Interviewer: The target is a winged helix-turn-helix domain-containing protein from Chitinophaga.

Target sequence: MQQLTFDLTSPSPINAAKFTRQNRLIYQHLACGLTINVFQAISRYQIYHLHSRLSDIRNKHGVLVYDRMIRVKDSSGNMVSCKEYSLKEF

Starting minibinder: GEVEVDIDEALRRFAENVLRGGAIPDPDLAANEDALDAYFRDYFRDNGVSADPAVIRYLIRLVRERS

Designer: All structures and effects here are computed rather than measured, with each effect resting on how a structure prediction model rates the interface.

Interviewer: What do Phe14Glu, Asp46Asn and Val55Ile do to the binder?

Designer: They are predicted to diminish binding greatly, so the starting design stays. Binder Phe14 and Asp46 only graze the target, while Val55 rests against target Asn78. The variant has no reliable placement. Burying a charge near target Ile42 and Tyr48 may be costly, but that mutation isn't isolated.

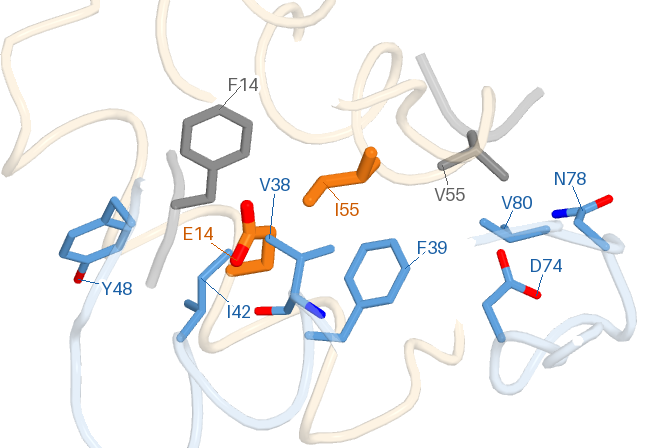
Phe14Glu and Val55Ile overlaid on the earlier pose near target Ile42, Tyr48 and Asn78, with old side chains gray, new ones orange and target residues blue. In every panel, a dashed line is a polar contact in that particular model; the text counts only contacts that most of the models share.

Interviewer: What about Ile7Arg, Glu9Lys and Asp52Ile?

Designer: Predicted affinity decreases sharply, and no clear binding mode emerges. The binder's loop residue Ile7 nestles among target Phe39, Val72 and Val80, a greasy patch that probably suits arginine poorly. Binder Asp52 also gives up a side chain that hydrogen-bonds to the backbone of target Met79.

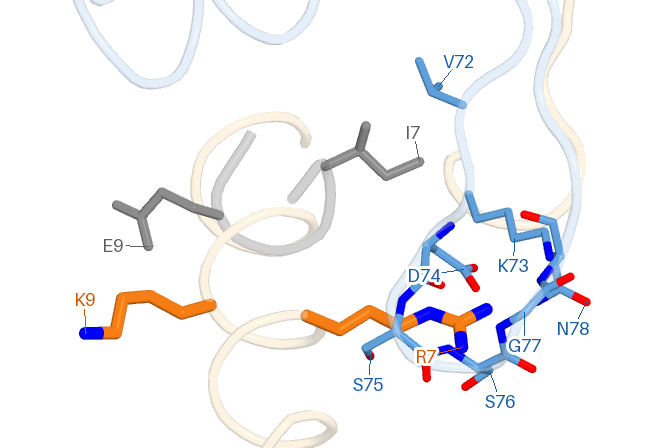
Ile7Arg and Glu9Lys overlaid on the earlier pose, with target Val72 through Asn78.

Interviewer: And Ile7Tyr, Ala10Asn and Arg13Glu?

Designer: The calculation strongly disfavors them and cannot place the binder with confidence. In its first helix, Ala10 lies against target Phe39 and Ile42, and Arg13 against target Gln46. Larger, more polar residues at 7 and 10 may fit badly around that phenylalanine.

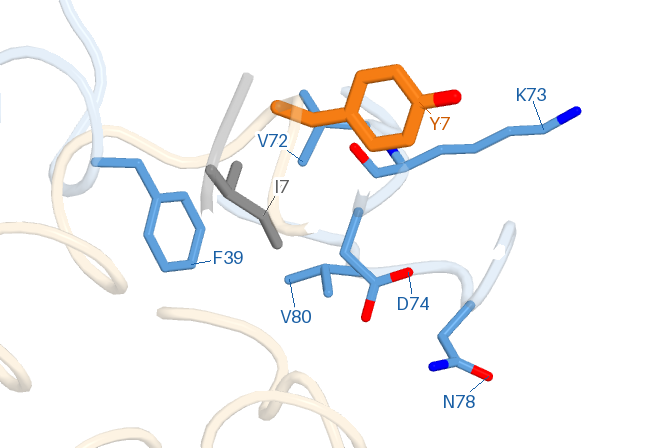
Ile7Tyr overlaid on the earlier pose near target Phe39, Val72 and Val80.

Interviewer: How do Glu2Asp, Asn17Asp and Ala54Arg fare?

Designer: They are computed to be highly unfavorable, leaving the pose uncertain. Of the original binder residues, only Asn17 makes a substantial contact, with target Tyr48. These sparse contacts don't explain so large a loss.

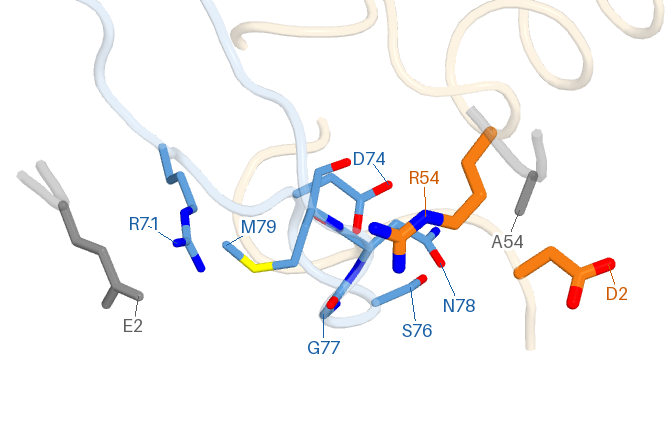
Glu2Asp and Ala54Arg overlaid on the earlier pose, with target Arg71 and Asn78.

Interviewer: The next step brings Gly1Val, Asn47Trp and Val55Leu. What happens?

Designer: Predicted affinity decreases steeply, despite new contacts. Binder Trp47 meets target Val38 and Ile42, binder Val1 forms a backbone hydrogen bond with target Arg71, and residue 55 shifts from target Asn78 to Val80. However, binder Asp8 loses part of its hold on target Ser75, so the added bulk may disturb the fit elsewhere.

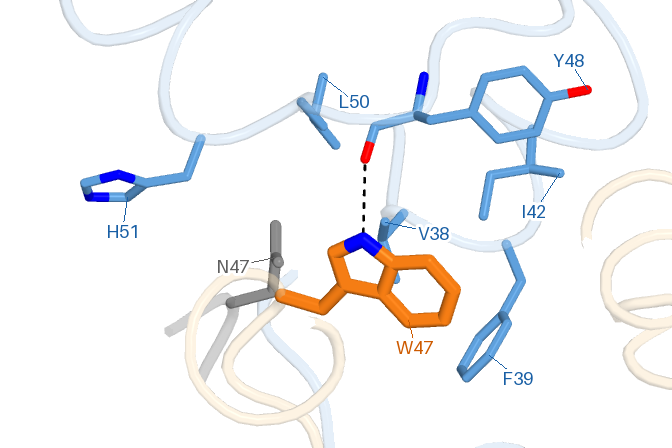
Asn47Trp with target Val38, Ile42 and Tyr48.

Interviewer: What of Ile7His with Ser50Phe?

Designer: The pair is strongly disfavored by the calculation, with no dependable pose. Histidine may be too polar for target Phe39 and Val72. Binder Ser50 pairs with target Ser81 through its backbone, which says little about how phenylalanine would fit.

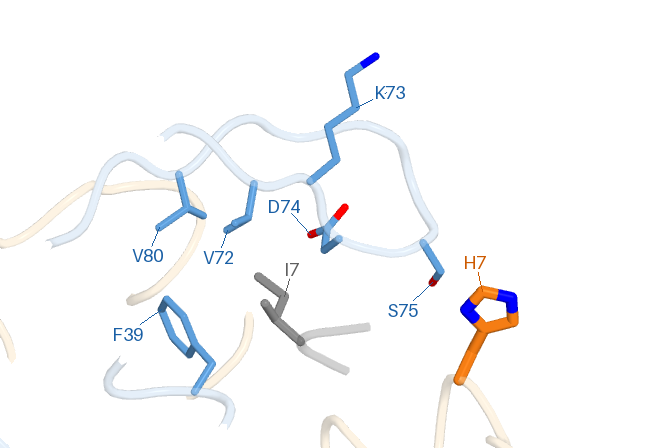
Ile7His overlaid on the earlier pose near target Phe39, Val72 and Val80.

Interviewer: And Gly1Asp, Ser50Glu and Ala54Leu?

Designer: These are predicted to diminish binding severely, and the complex is poorly defined. Binder Gly1 has no lasting contact, and Ala54 only brushes target Asn78. Glutamate might upset the backbone pairing with target Ser81, but the cause is unclear.

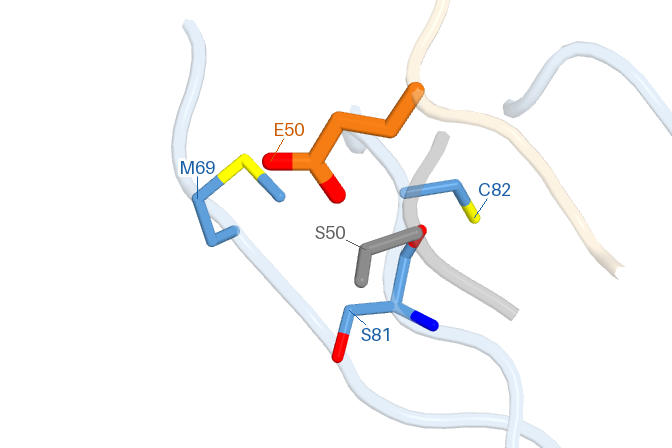
Ser50Glu overlaid on the earlier pose, with target Met69, Ser81 and Cys82.

Interviewer: Still from the starting design, what do Gly1Ser, Ala23Leu and Gly48Glu give?

Designer: They are predicted to boost binding, making this the best design so far. The binder's loop residue Glu48 forms a salt bridge with target Lys83, supplying a complementary charge where glycine has no side chain. Binder Ser1 bonds backbone to backbone with target Arg71, and Leu23 skims target His49. The salt bridge is a plausible contributor, though all three arrive and carry forward together.

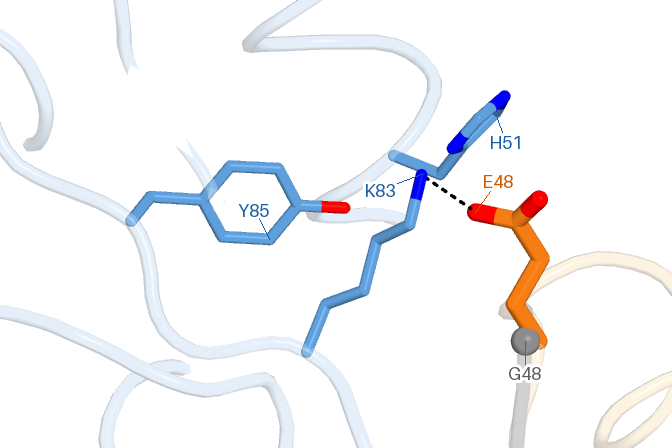
Gly48Glu with target His51, Lys83 and Tyr85.

Interviewer: What follows from adding Leu11Val and Phe14Glu?

Designer: A large decrease in predicted affinity, with no trustworthy placement. Binder Phe14 now leans on target Tyr48, and Leu11 lightly touches target Phe39. Both variants containing Glu14 fare badly, suggesting that charge is unwelcome there, although it never appears alone.

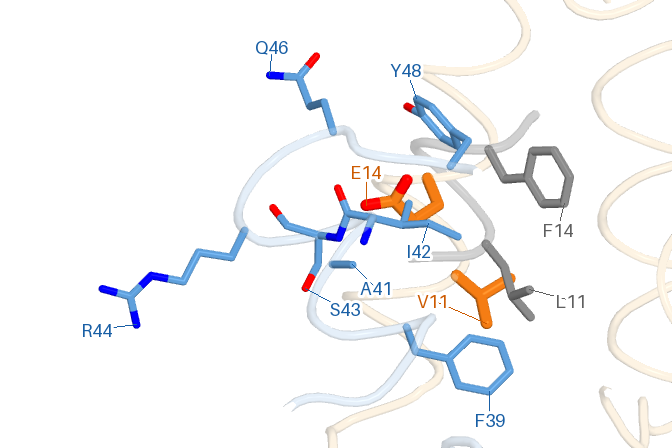
Leu11Val and Phe14Glu overlaid on the earlier pose near target Phe39, Ile42 and Tyr48.

Interviewer: How about Ser1Gly, Glu48Gly and Val55Ile?

Designer: That step is computed to be very unfavorable. The backbone bond to target Arg71 and the salt bridge to target Lys83 both vanish. Binder residue 55 also leaves target Asn78, and Asp8 loosens from target Ser75, so the two reversions can't take all the blame.

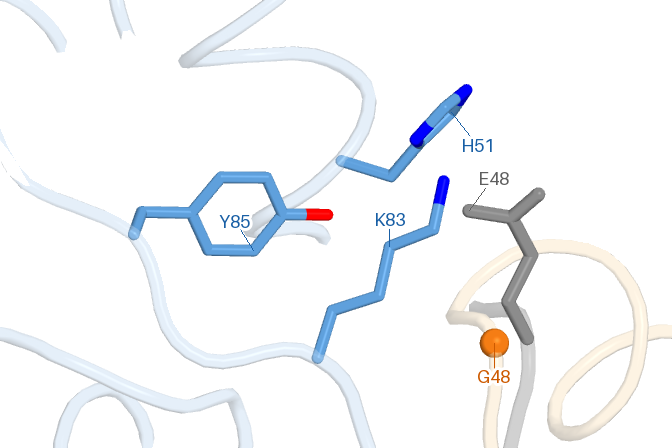
Glu48Gly with target His51, Lys83 and Tyr85.

Interviewer: And Ile7Met with Glu48Asp?

Designer: Predicted affinity decreases, though less drastically, and neither is kept. Binder Met7 touches the same target residues as isoleucine, and Asp48 still pairs with target Lys83. The contacts don't account for the decline; isoleucine's branched shape or glutamate's longer reach may matter.

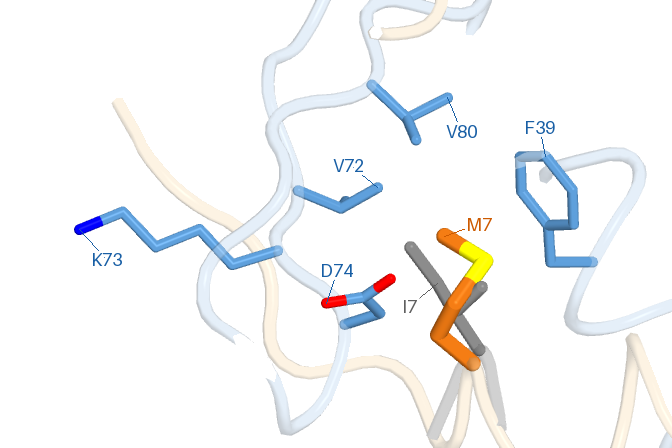
Ile7Met with target Phe39, Val72, Asp74 and Val80.

Interviewer: What do Val49Ala and Ala51Pro do?

Designer: They are favored by the calculation, and both join the best design so far. In this binder loop, Ala49 settles against target Cys82, which valine hardly touches, while Pro51 retains the contact with target Val80. Nearby, binder Phe44 gains target Phe39 and binder Asn47 gains target Val38, although Ile7 lets go of target Val80. A smaller side chain and a stiffer backbone may help the loop seat closely.

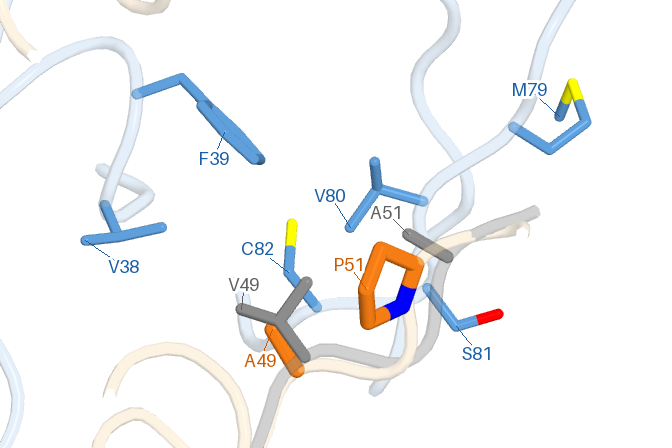
Val49Ala and Ala51Pro with target Phe39, Val80 and Cys82.

Interviewer: Then Asp46Glu, Glu48Met and Pro51Gln?

Designer: They are predicted to diminish binding greatly, with no convincing pose. By now binder Glu48 hydrogen-bonds to target His51 as well as pairing with target Lys83, and methionine can replace neither interaction well. Losing proline may also slacken the loop.

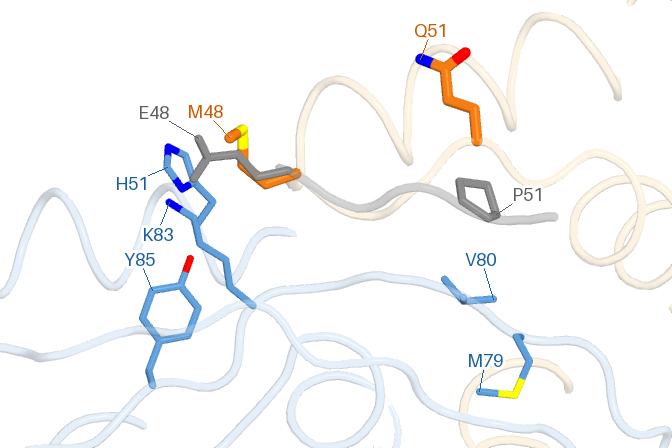
Glu48Met and Pro51Gln with target His51, Val80 and Lys83.

Interviewer: What about Asp6His and Ser50Val?

Designer: Predicted affinity is essentially unchanged, and they aren't carried forward. Binder His6 just reaches target Ser43, while Val50 preserves the backbone bond with target Ser81. Serine itself therefore seems dispensable, though the earlier variants with phenylalanine or glutamate here caution against assuming that anything fits.

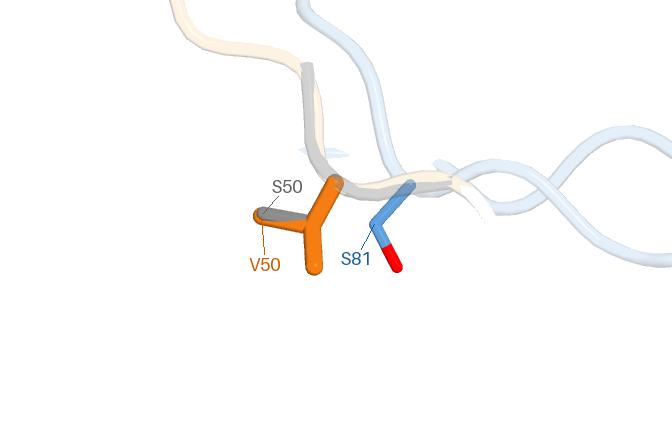
Ser50Val with target Ser81.

Interviewer: How do Phe14Leu, Asn17Gly and Asp28Ala fare?

Designer: They are computed to be favorable, and all enter the best design so far. Binder positions 14 and 17 both give up their packing against target Tyr48, and position 28, in the second helix, has no regular target contact. Binder Arg13 gains target Ile42, but the contacts offer no clear explanation. Unlike glutamate, leucine does keep position 14 hydrophobic.

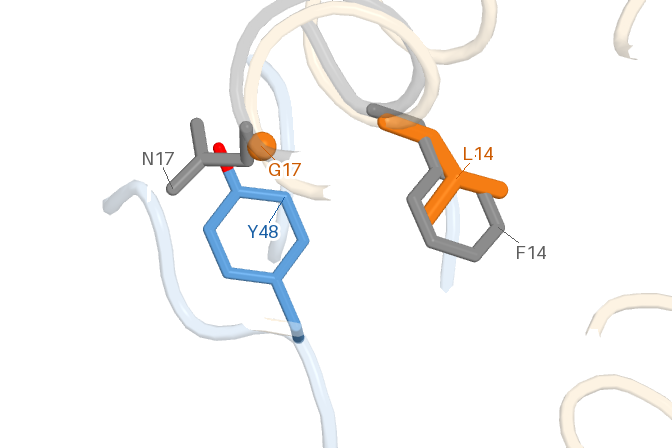
Phe14Leu and Asn17Gly with target Tyr48.

Interviewer: And Leu14Asn, Ala49Met and Ala54Phe?

Designer: The calculation heavily disfavors them, and the binder's position becomes uncertain. Methionine may crowd the spot where binder Ala49 meets target Cys82. Asparagine also makes position 14 polar, and phenylalanine adds bulk near target Asn78, so any of the three could contribute.

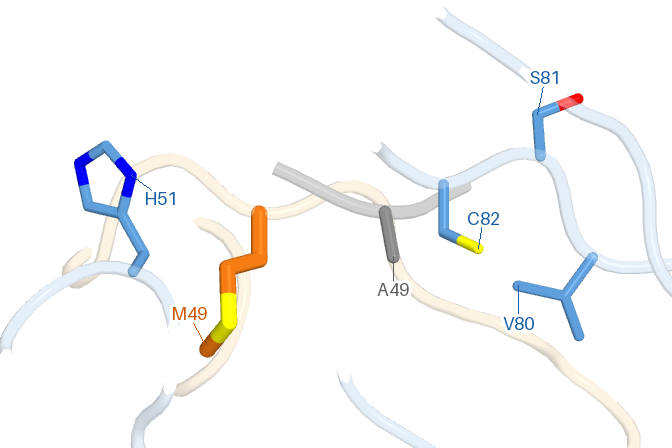
Ala49Met overlaid on the earlier pose, with target His51, Val80 and Cys82.

Interviewer: What happens with Glu4Gln, Ala10Leu and Tyr43Pro?

Designer: Predicted affinity decreases sharply, without a reliable pose. Glutamine lacks the charge that pairs binder Glu4 with target Lys73, and leucine may overfill the space beside target Phe39 and Ile42. Proline removes the binder tyrosine that hydrogen-bonds to the backbone of target Tyr48, and could distort the third helix.

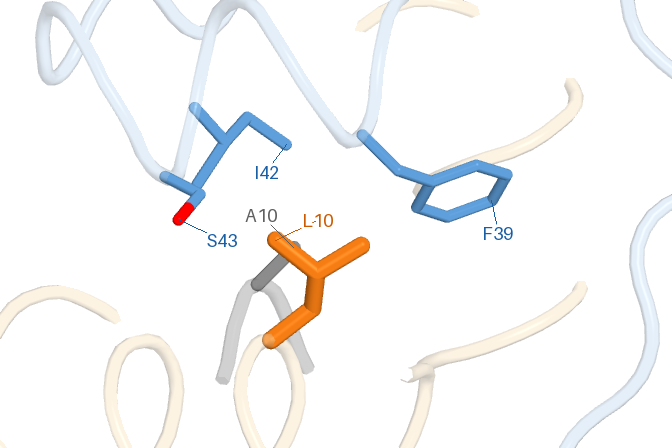
Ala10Leu with target Phe39, Ile42 and Ser43.

Interviewer: Which design is best overall?

Designer: The one carrying Gly1Ser, Phe14Leu, Asn17Gly, Ala23Leu, Asp28Ala, Gly48Glu, Val49Ala and Ala51Pro. Its predicted binding is far better than the starting design's, and its interface is modelled with confidence.

Final sequence: SEVEVDIDEALRRLAEGVLRGGLIPDPALAANEDALDAYFRDYFRDNEASPDPAVIRYLIRLVRERS

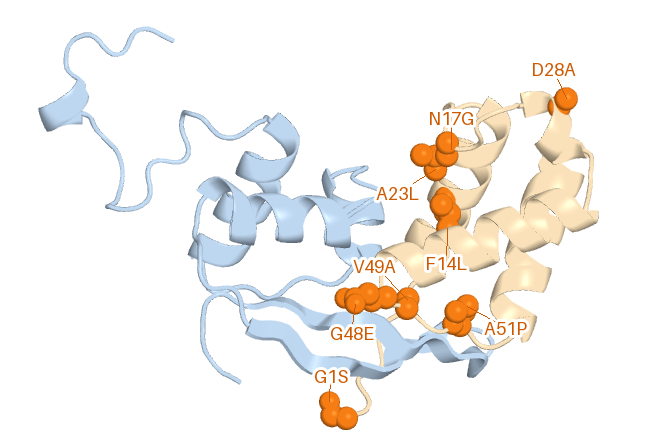
The whole final complex, with the target pale blue, the binder pale orange and side chains that differ from the start as orange spheres.

Interviewer: What does this target want from a binder?

Designer: The predictions favor hydrophobic cover for target Phe39, Ile42 and Val72, provided by binder Ile7, a small Ala10 and Phe44. They also favor glutamate at binder 48, reaching target Lys83 and His51, followed by a compact loop with Ala49 on target Cys82 and Pro51 on target Val80.

The preferred design forms backbone hydrogen bonds from binder positions 1 and 3 to target Arg71, and from 50 and 52 to target Ser81 and Met79. It keeps binder Glu4 opposite target Lys73, Asp8 bonded to target Ser75, and Tyr43 and Asn47 bonded to the target backbone around Tyr48 to His51.

The predictions disfavor variants with charged or polar residues at binder 7 or 14, extra bulk at 10, 49, 54 or 55, or no glutamate at 48 once it has been gained. Because every step combines mutations, each of these single-position preferences remains an inference.